The binder covers a surface of 5-formyltetrahydrofolate cyclo-ligase from Aquirufa made of a positively charged N-terminal helix and neighboring loops and strands that mix aromatic, aliphatic and charged side chains. All structures here are computed, and every effect on binding is an estimate that no experiment has tested.

Target sequence: MKKAEIRKIVLAQRTQLAEKEFLERSQRVIETLTSLLTPGKTIASFKAIPHRNEISLDSLEGNFAFPRVTSAAEGTMEMVLAAEFANSDWGIPEPVGGTVVKPTDFDIVLLPLLTFDLNGNRVGYGKGFYDRYLALCRPDCLKIGISLFDPVDLIEEVESHDIPLDIAICPAKLYDFR

Starting binder, a 66-residue minibinder: MFVSLRDGPIEVLNPNAGLFDLLTVRFPDGRVEILDSDELAKLKTPDGSDAFAAIMEAVAEYRRRQ

The predicted pose of the binder on its target:
């Protein structure tokens, strides 16, 4: 299945998900993720985009930086330690002010997924923002994907520069691709 | 709202969409499509470059004026 088809299917599934089911799936993912996070790690996280039924990680404690788009045209972003957030011109919550963290300082990157496959390949929102960012991170940085849904069997459009996950968490279980 | 592309204007029917939302687009021939970011990138600006950023910048500008 091609990535564009997957995105349309999964985004429709998210829209149709009843609130109770969404909260139950989110709780299961957060419980599993919490068991993996140890104190003292520097973590690239994400803010949930409210109208997309994304899992909110706001309940987690830790040293978290959050994405801010630097160029939509180039598909670039930075990760920022910040206390304040506002909806940007891009219609997504982004840090206001704060301190930019070097990509090489992250121990863990949490990736919001639409889905993933059984080989650790992933589908995000497009334009390669995370692939480009992960290329700047340390090779030993742990890449953890967060999904509301079970994996698909195979993603067909995997490029050589696509960076796979180390771990994926969905409501049903944790997948370890290492 | 309307965005001028190489092959003519398109109408974005859901102009409150954010950067990574699917866009509902009407083409000059009246055809309506739902497009993701990679599909938007296949459309071209008048100078022949990929249109994703230009489309989303126009949507962002529209949102600022609302």
């Amino acid at each position: 299945m091609k990535k564009a088809e997957i995105r349309k299917i999964v985004l429709a599934q998210r829209t149709q998900l009843a609130e109770k089911e969404f909260l139950e799936r989110s709780q299961r993912v957060i419980e599993t993720l919490t068991s993996l996070l140890t104190p003292g790690k520097t973590i690239a996280s994400f803010k949930a985009i409210p109208h997309r039924n994304e899992i909110s990680l706001d309940s987690l404690e830790g040293n978290f930086a959050f994405p801010r788009v630097t160029s939509a045209a180039e598909g670039t972003m930075e990760m920022v330690l910040a206390a304040e957030f506002a909806n940007s011109d891009w219609g997504i919550p982004e840090p206001v002010g704060g301190t930019v963290v070097k990509p090489t300082d992250f121990d863990i990157v949490l990736l919001p997924l639409l889905t993933f496959d059984l080989n650790g390949n992933r589908v995000g929102y497009g334009k390669g923002f995370y692939d480009r960012y992960l290329a700047l991170c340390r090779p030993d940085c742990l890449k953890i994907g967060i999904s509301l849904f079970d994996p698909v069997d195979l993603i067909e459009e995997v490029e050589s520069h696509d960076i796979p996950l180390d771990i994926a968490i969905c409501p049903a279980k944790l997948y370890d691709f290492r | 709202m309307f965005v001028s592309l190489r092959d003519g204007p398109i109408e974005v029917l859901n102009p409150n969409a954010g950067l990574f939302d699917l866009l509902t687009v009407r083409f000059p021939d009246g055809r309506v499509e739902i497009l993701d970011s990679d599909e938007l990138a296949k459309l071209k600006t008048p100078d022949g470059s990929d249109a994703f950023a230009a489309i989303m910048e126009a949507v962002a500008e529209y949102r600022r004026r609302q």

Each step edits the reference, meaning the best design so far, and is compared with it. Edits are discarded unless the variant becomes the new reference.

Step 1 makes the loop edit D21L, and predicted binding is reduced. The binder's aspartate forms a salt bridge with target R52 and a hydrogen bond with target H51. A leucine side chain can form neither, which may explain why the variant has no reliable bound pose.

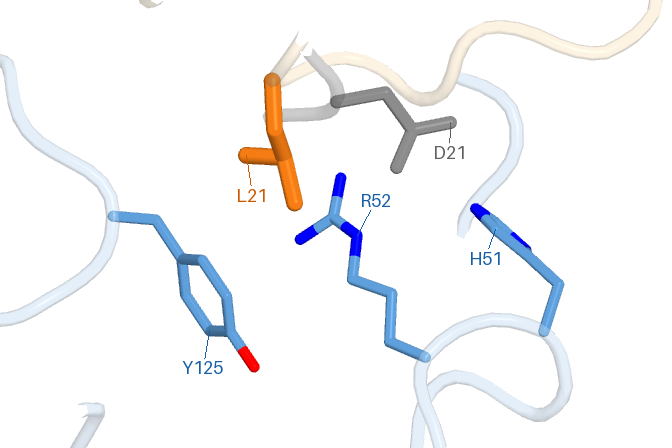
D21L laid onto the earlier pose, with the old side chain gray, the new one orange and target H51, R52 and Y125 blue. Dashes in these pictures mark polar contacts in a single prediction; the discussion ignores those that don't recur across predictions.

Step 2, L22V+D50E+F52I, underperforms badly in silico. In the reference, binder loop residue L22 rests against target K8 and L11, while target K127 pairs with loop residue D50 and touches F52 of the binder's second helix. The variant cannot be placed with confidence. Each edit preserves charge or hydrophobicity, so altered reach or shape is a plausible cause, though none can be singled out.

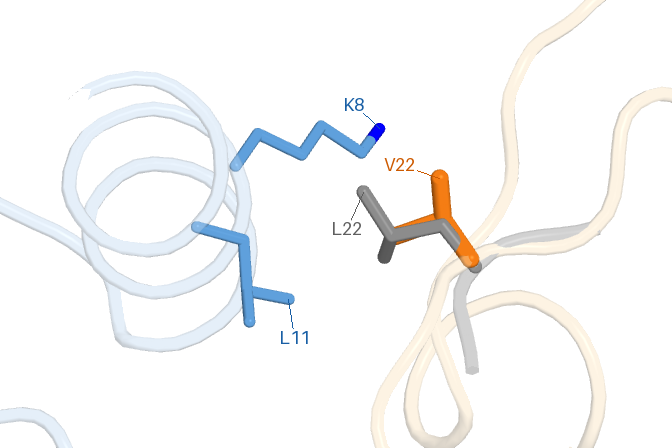
L22V laid onto the earlier pose, beside target K8 and L11.

In step 3, the predicted effect of L22M+A53Y+R63K is negative. Besides changing the leucine at the target's N-terminal helix, it alters the binder's second helix, where A53 touches target A73 and R63 hydrogen-bonds to the backbone of target D89. Tyrosine might crowd a site that fits alanine, but the new pose is too uncertain to tell.

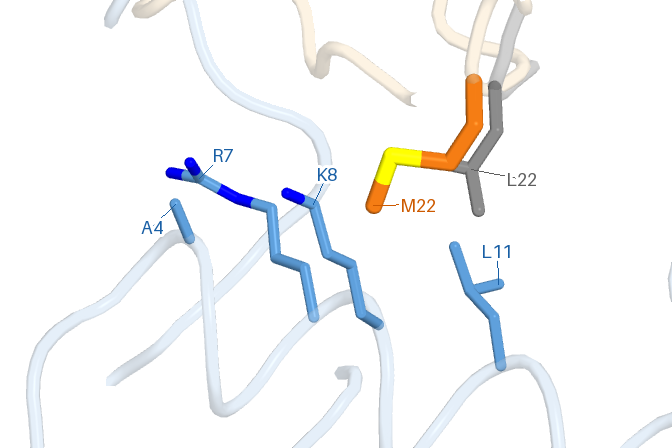
L22M with target A4, R7, K8 and L11.

Step 4 introduces G18N, and predicted binding is improved. The glycine, in a binder loop, only grazes target R52, W90 and G91, whereas asparagine lies against target G91 and I92. The added side chain probably fills unused space. Binder D21 loses its contacts with target H51, so these appear dispensable. G18N is carried forward.

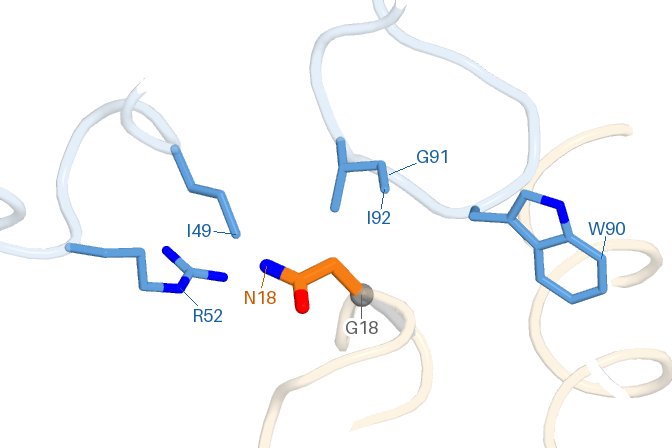
G18N among target I49, R52, W90, G91 and I92.

Step 5, L35K+S37A+M56V, is inferior by the score. In the binder's first helix, S37 hydrogen-bonds to the backbone of target Y125; alanine lacks the hydroxyl and simply sits against target G126 and K127. Binder strand position 35 loses its faint contact with target K8, while V56 in the second helix meets target W90 more fully than methionine does. The lost hydrogen bond could contribute, but the edits are not separated here.

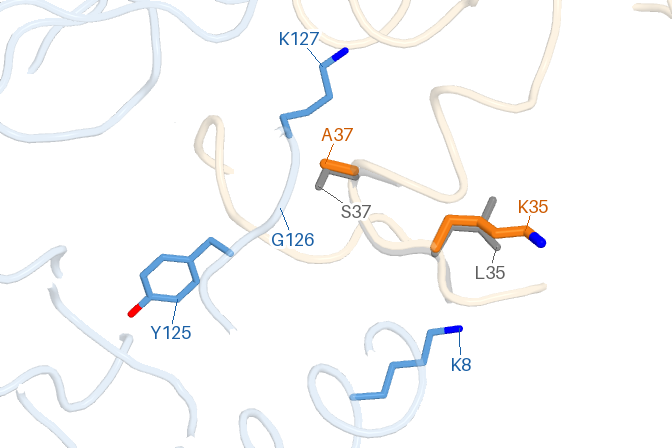
S37A and L35K with target K8, Y125, G126 and K127.

At step 6, F52W+V59L+Y62N outperforms the reference in silico. All three edits lie in the binder's second helix. W52 keeps the contact with target K127 and also reaches target A72, as suits a larger ring. Positions 59 and 62 have no persistent target contact before or after. The visible change is thus at 52, although the gain can only be assigned to the set, and all three edits are kept.

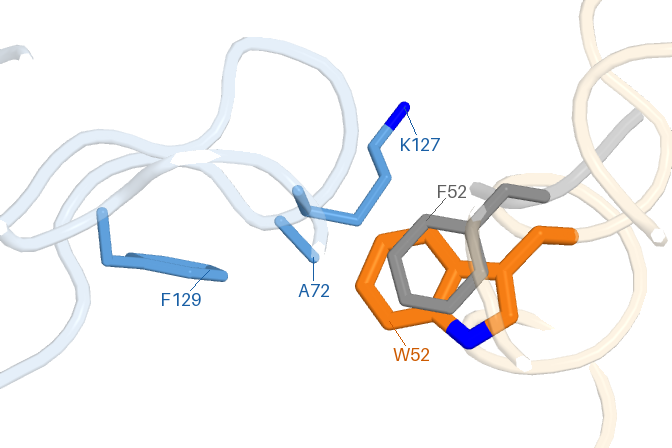
F52W beside target A72, K127 and F129.

Step 7 tries D36E+E39Q+E57D, and predicted binding is sharply reduced. Binder loop residue D36 and first-helix residue E39 form salt bridges with target R7 and K8, respectively, and binder E57 leans on target W90. The edits lengthen one acid, neutralize another and shorten the third, leaving no dependable pose. Disturbed charge pairing with the target helix is one possible reason.

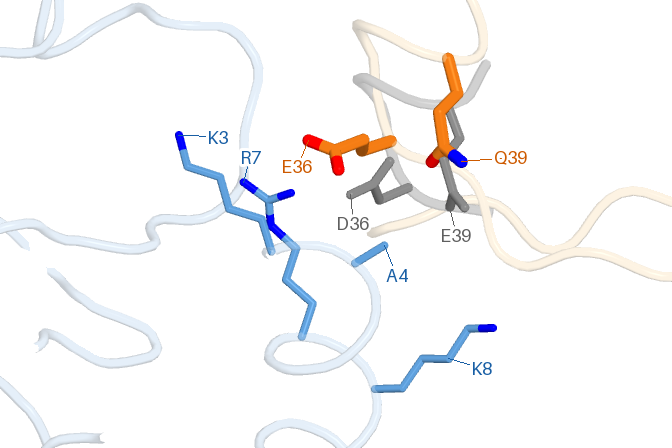
D36E and E39Q with target K3, A4, R7 and K8.

With L19I in step 8, predicted binding is essentially unchanged. This binder loop residue touches target V69 and W90 and shares a backbone hydrogen bond with W90. Isoleucine retains all of that and adds target A72 and I92, while binder F20 and W52 reach target I49 and F129, respectively. The extra contacts bring no evident gain, and the reference keeps leucine.

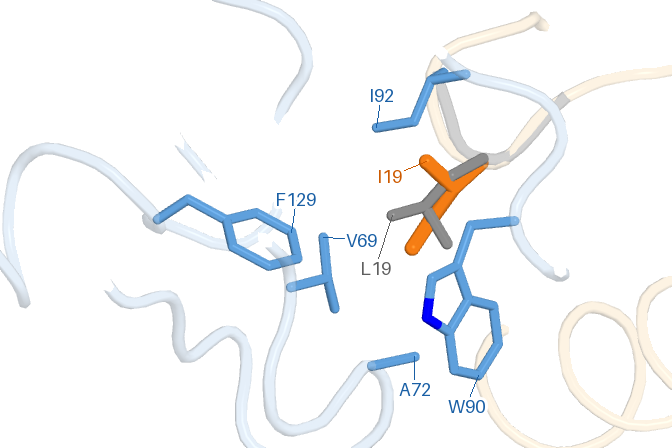
L19I among target V69, A72, W90, I92 and F129.

Step 9, L19F+M56L+A60I, is far inferior by the score. Binder F19 keeps the backbone hydrogen bond but trades target V69 for A72, K127 and F129. On the binder's second helix, L56 adds target A72 and I60 loses target D89. Binder N18, W52 and A53 also lose their respective contacts with target I92, A72 and A73, suggesting that the added bulk displaces its neighbors.

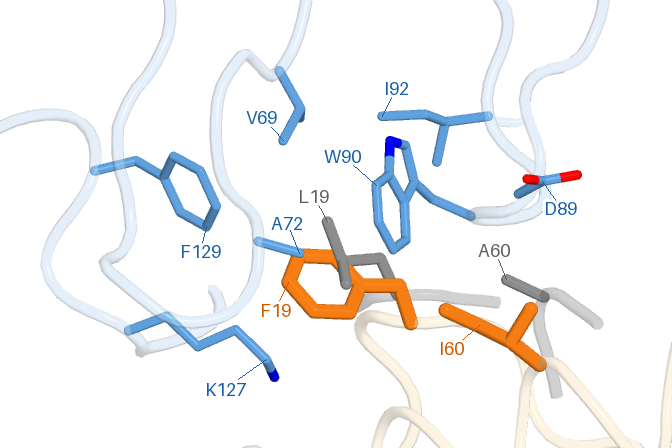
L19F and A60I with target V69, A72, D89, W90, K127 and F129.

Step 10 combines L19I+L35K+S37A, and the predicted effect is positive. Binder I19 again adds target A72 and I92, K35 only brushes target K8, and A37 stays against target K127. Binder D38 gains target G126, and W52 gains target F129. Since L19I alone is neutral, the gain seems to need at least one of the other edits. Unlike in step 5, the reference serine has no hydrogen bond to target Y125, so removing it may cost less. All three edits enter the reference.

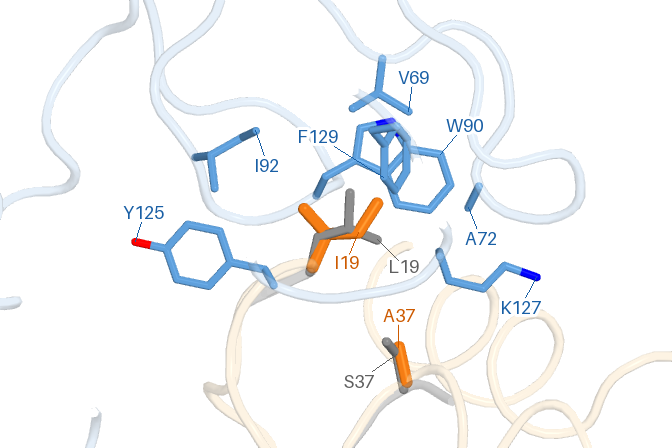
L19I and S37A with target V69, A72, W90, I92, Y125 and K127.

In step 11, I19T+E39R+R64Y underperforms by a wide margin in silico. Threonine brings a hydroxyl to the nonpolar patch around target V69 and W90. The other edits remove the salt bridges from binder E39 to target K8 and from binder R64, in the second helix, to target D89. Any of these could hurt, and no trustworthy pose emerges to distinguish them.

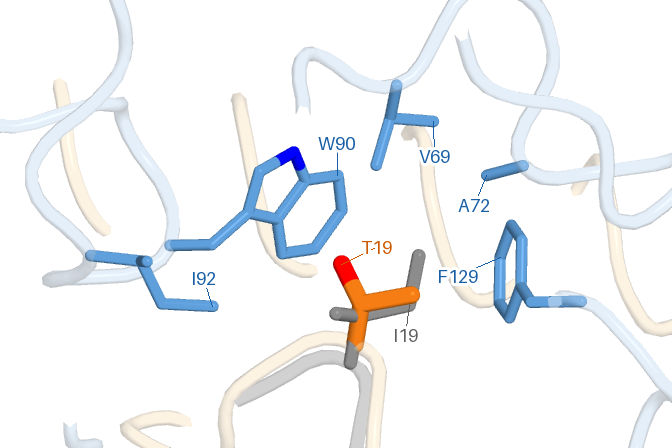
I19T with target V69, A72, W90, I92 and F129.

Step 12, D36Y+D38W+R63N, has a strongly negative predicted effect. Binder D36 and first-helix D38 both pair with target R7, which aromatic rings cannot do by salt bridge. The binder shifts: Y36 hydrogen-bonds to the backbone of target G124, W38 meets target G128, and binder L22 and I34 let go of target K8. Binder N63 retains the arginine's contacts, so the lost acids are the likelier cause.

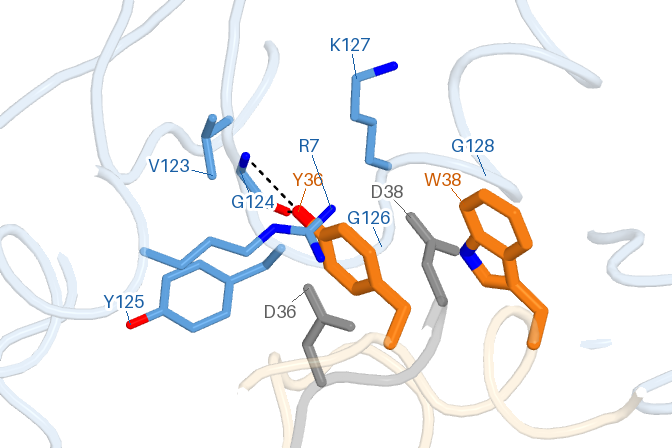
D36Y and D38W with target R7 and the stretch from V123 to G128.

For K35W+E39I+R63T in step 13, predicted binding is greatly reduced. Binder K35 is marginal to the interface, but E39 pairs with target K8, and R63 reaches target G91 and the backbone of D89. Isoleucine has no charge and threonine has little reach. These explanations stay tentative because the variant's placement is unresolved.

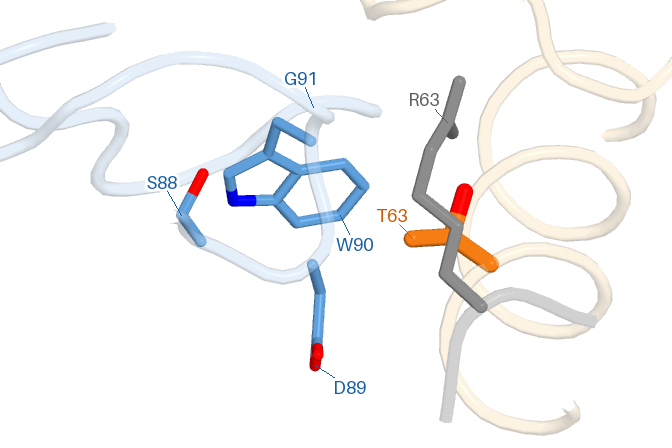
R63T beside target S88, D89, W90 and G91.

Step 14, I19V+A53G+R64K, is inferior by the score. Each new binder side chain is smaller and gives something up. V19 holds target W90 and I92 but loses V69 and A72, G53 scarcely reaches target A73, and K64 touches target D89 without the salt bridge. The decline may be the sum of these losses.

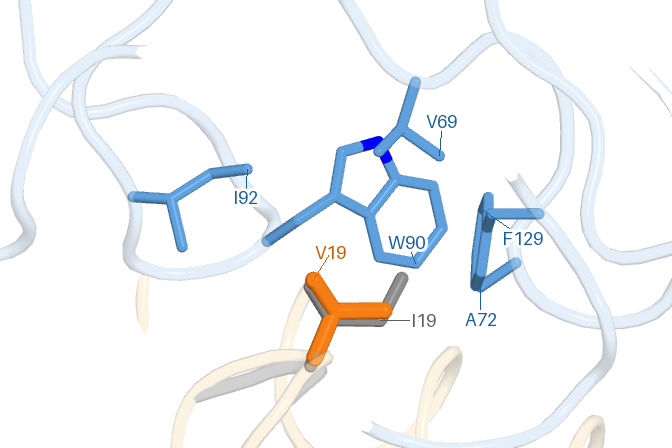
I19V among target V69, A72, W90, I92 and F129.

Step 15 brings N18D+K35E+A60R, and the predicted effect is strongly negative. New salt bridges join binder D18 to target R52 and binder R60 to target D89. However, binder E35 makes no lasting contact, E39 loses target A4 and its bridge to K8, and D38 loses target G126. New charge pairs elsewhere apparently do not make up for looser contact with the target helix.

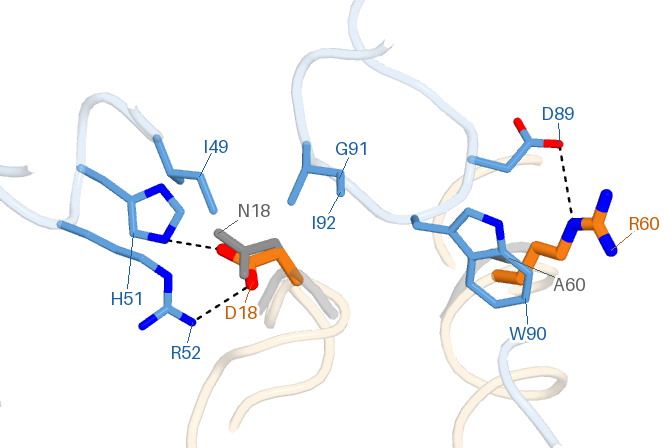
N18D and A60R with target H51, R52, D89, W90, G91 and I92.

At step 16, D38N+A41M+R63E underperforms severely in silico. Binder D38 bridges to target R7 and hydrogen-bonds to the backbone of target K127; in the shifted pose, N38 bonds to target R132 instead. Binder M41 meets target E74, where alanine only skims K127, and binder E63 sits by acidic target D89 without the backbone hydrogen bond. Binder L22 loses target K8 and L11. Either charge change could drive the rearrangement.

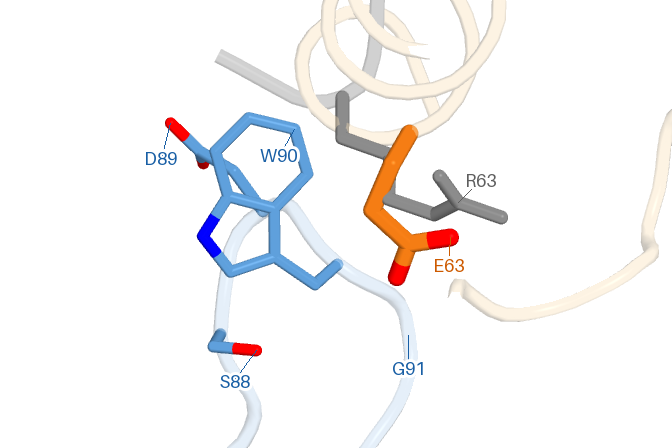
R63E beside target S88, D89, W90 and G91.

Step 17 makes the single edit D36N, and predicted binding is greatly reduced. Asparagine still touches target R7 and picks up G126, but loses the salt bridge and the contact with target A4. Binder D38 also loses its bridge to R7, which now pairs with binder E39, and binder L22 and I34 release target K8. Because the side chain hardly changes size, the charge at 36 probably organizes this whole region.

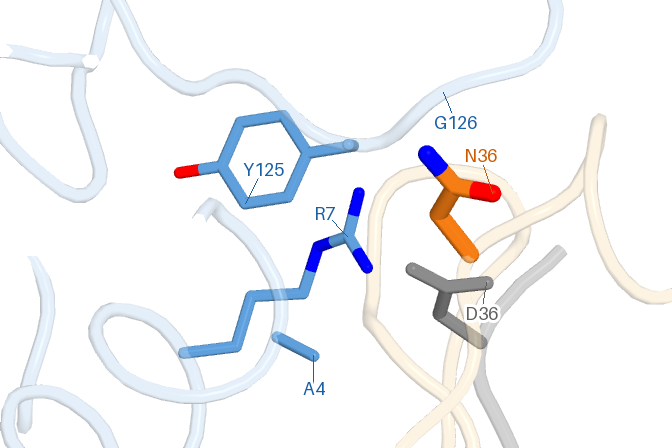
D36N with target A4, R7, Y125 and G126.

Step 18, L22W+E39R+D50Y, is far inferior by the score. The binder moves, and W22 leaves target K8 and L11 for L114, V123 and G124. Binder R39 puts a positive charge near target R7, Y50 gives up the bridge to target K127, and D36 no longer lies against target A4 and R7. Bulk, repulsion and lost charge pairs may all contribute.

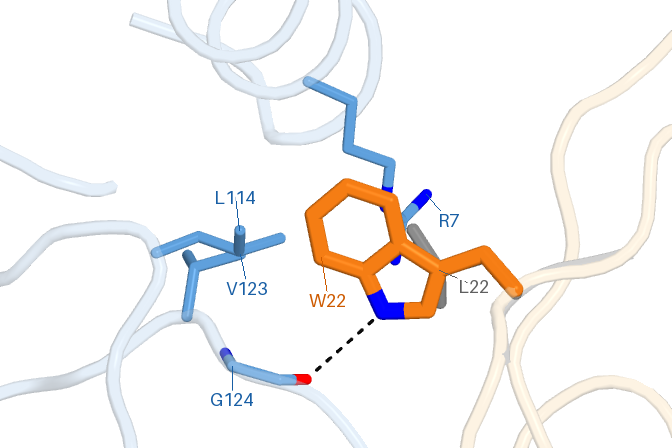
L22W with target R7, L114, V123 and G124, the old binder laid onto the new pose.

The best design overall is the reference from step 10, carrying G18N+L19I+L35K+S37A+F52W+V59L+Y62N. Its predicted binding is much improved over the start, and its interface is modelled with confidence.

Final sequence: MFVSLRDGPIEVLNPNANIFDLLTVRFPDGRVEIKDADELAKLKTPDGSDAWAAIMEALAENRRRQ

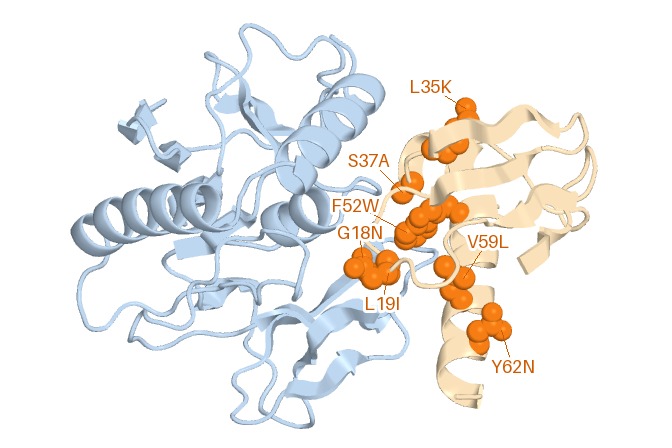
The whole final complex, with the target pale blue, the binder pale orange and side chains that differ from the start as orange spheres.

The predictions favor a binder that presents acids to this target's basic residues: D36 and D38 to target R7, E39 to target K8, D21 to target R52 and D50 to target K127. Single edits support the aspartates at 21 and 36, while evidence for the others comes from combinations. Binder L22 and the backbone of I34 complete the contact with the target helix.

Around target W90, the favored binder has asparagine at 18 and isoleucine or leucine at 19, with its backbone hydrogen bond intact, next to an F20 that meets target Y125 and F129. Its second helix offers a large aromatic at 52 to target A72, K127 and F129, alanines at 53 and 60, and arginines at 63 and 64 to target D89, although these helix preferences rest on combined edits.

The predictions argue against neutralizing or reversing the interface acids and, less certainly, against resizing the side chains at binder positions 19 and 22. Added contacts alone are a poor guide, especially when they come with the loss of those at target R7 and K8.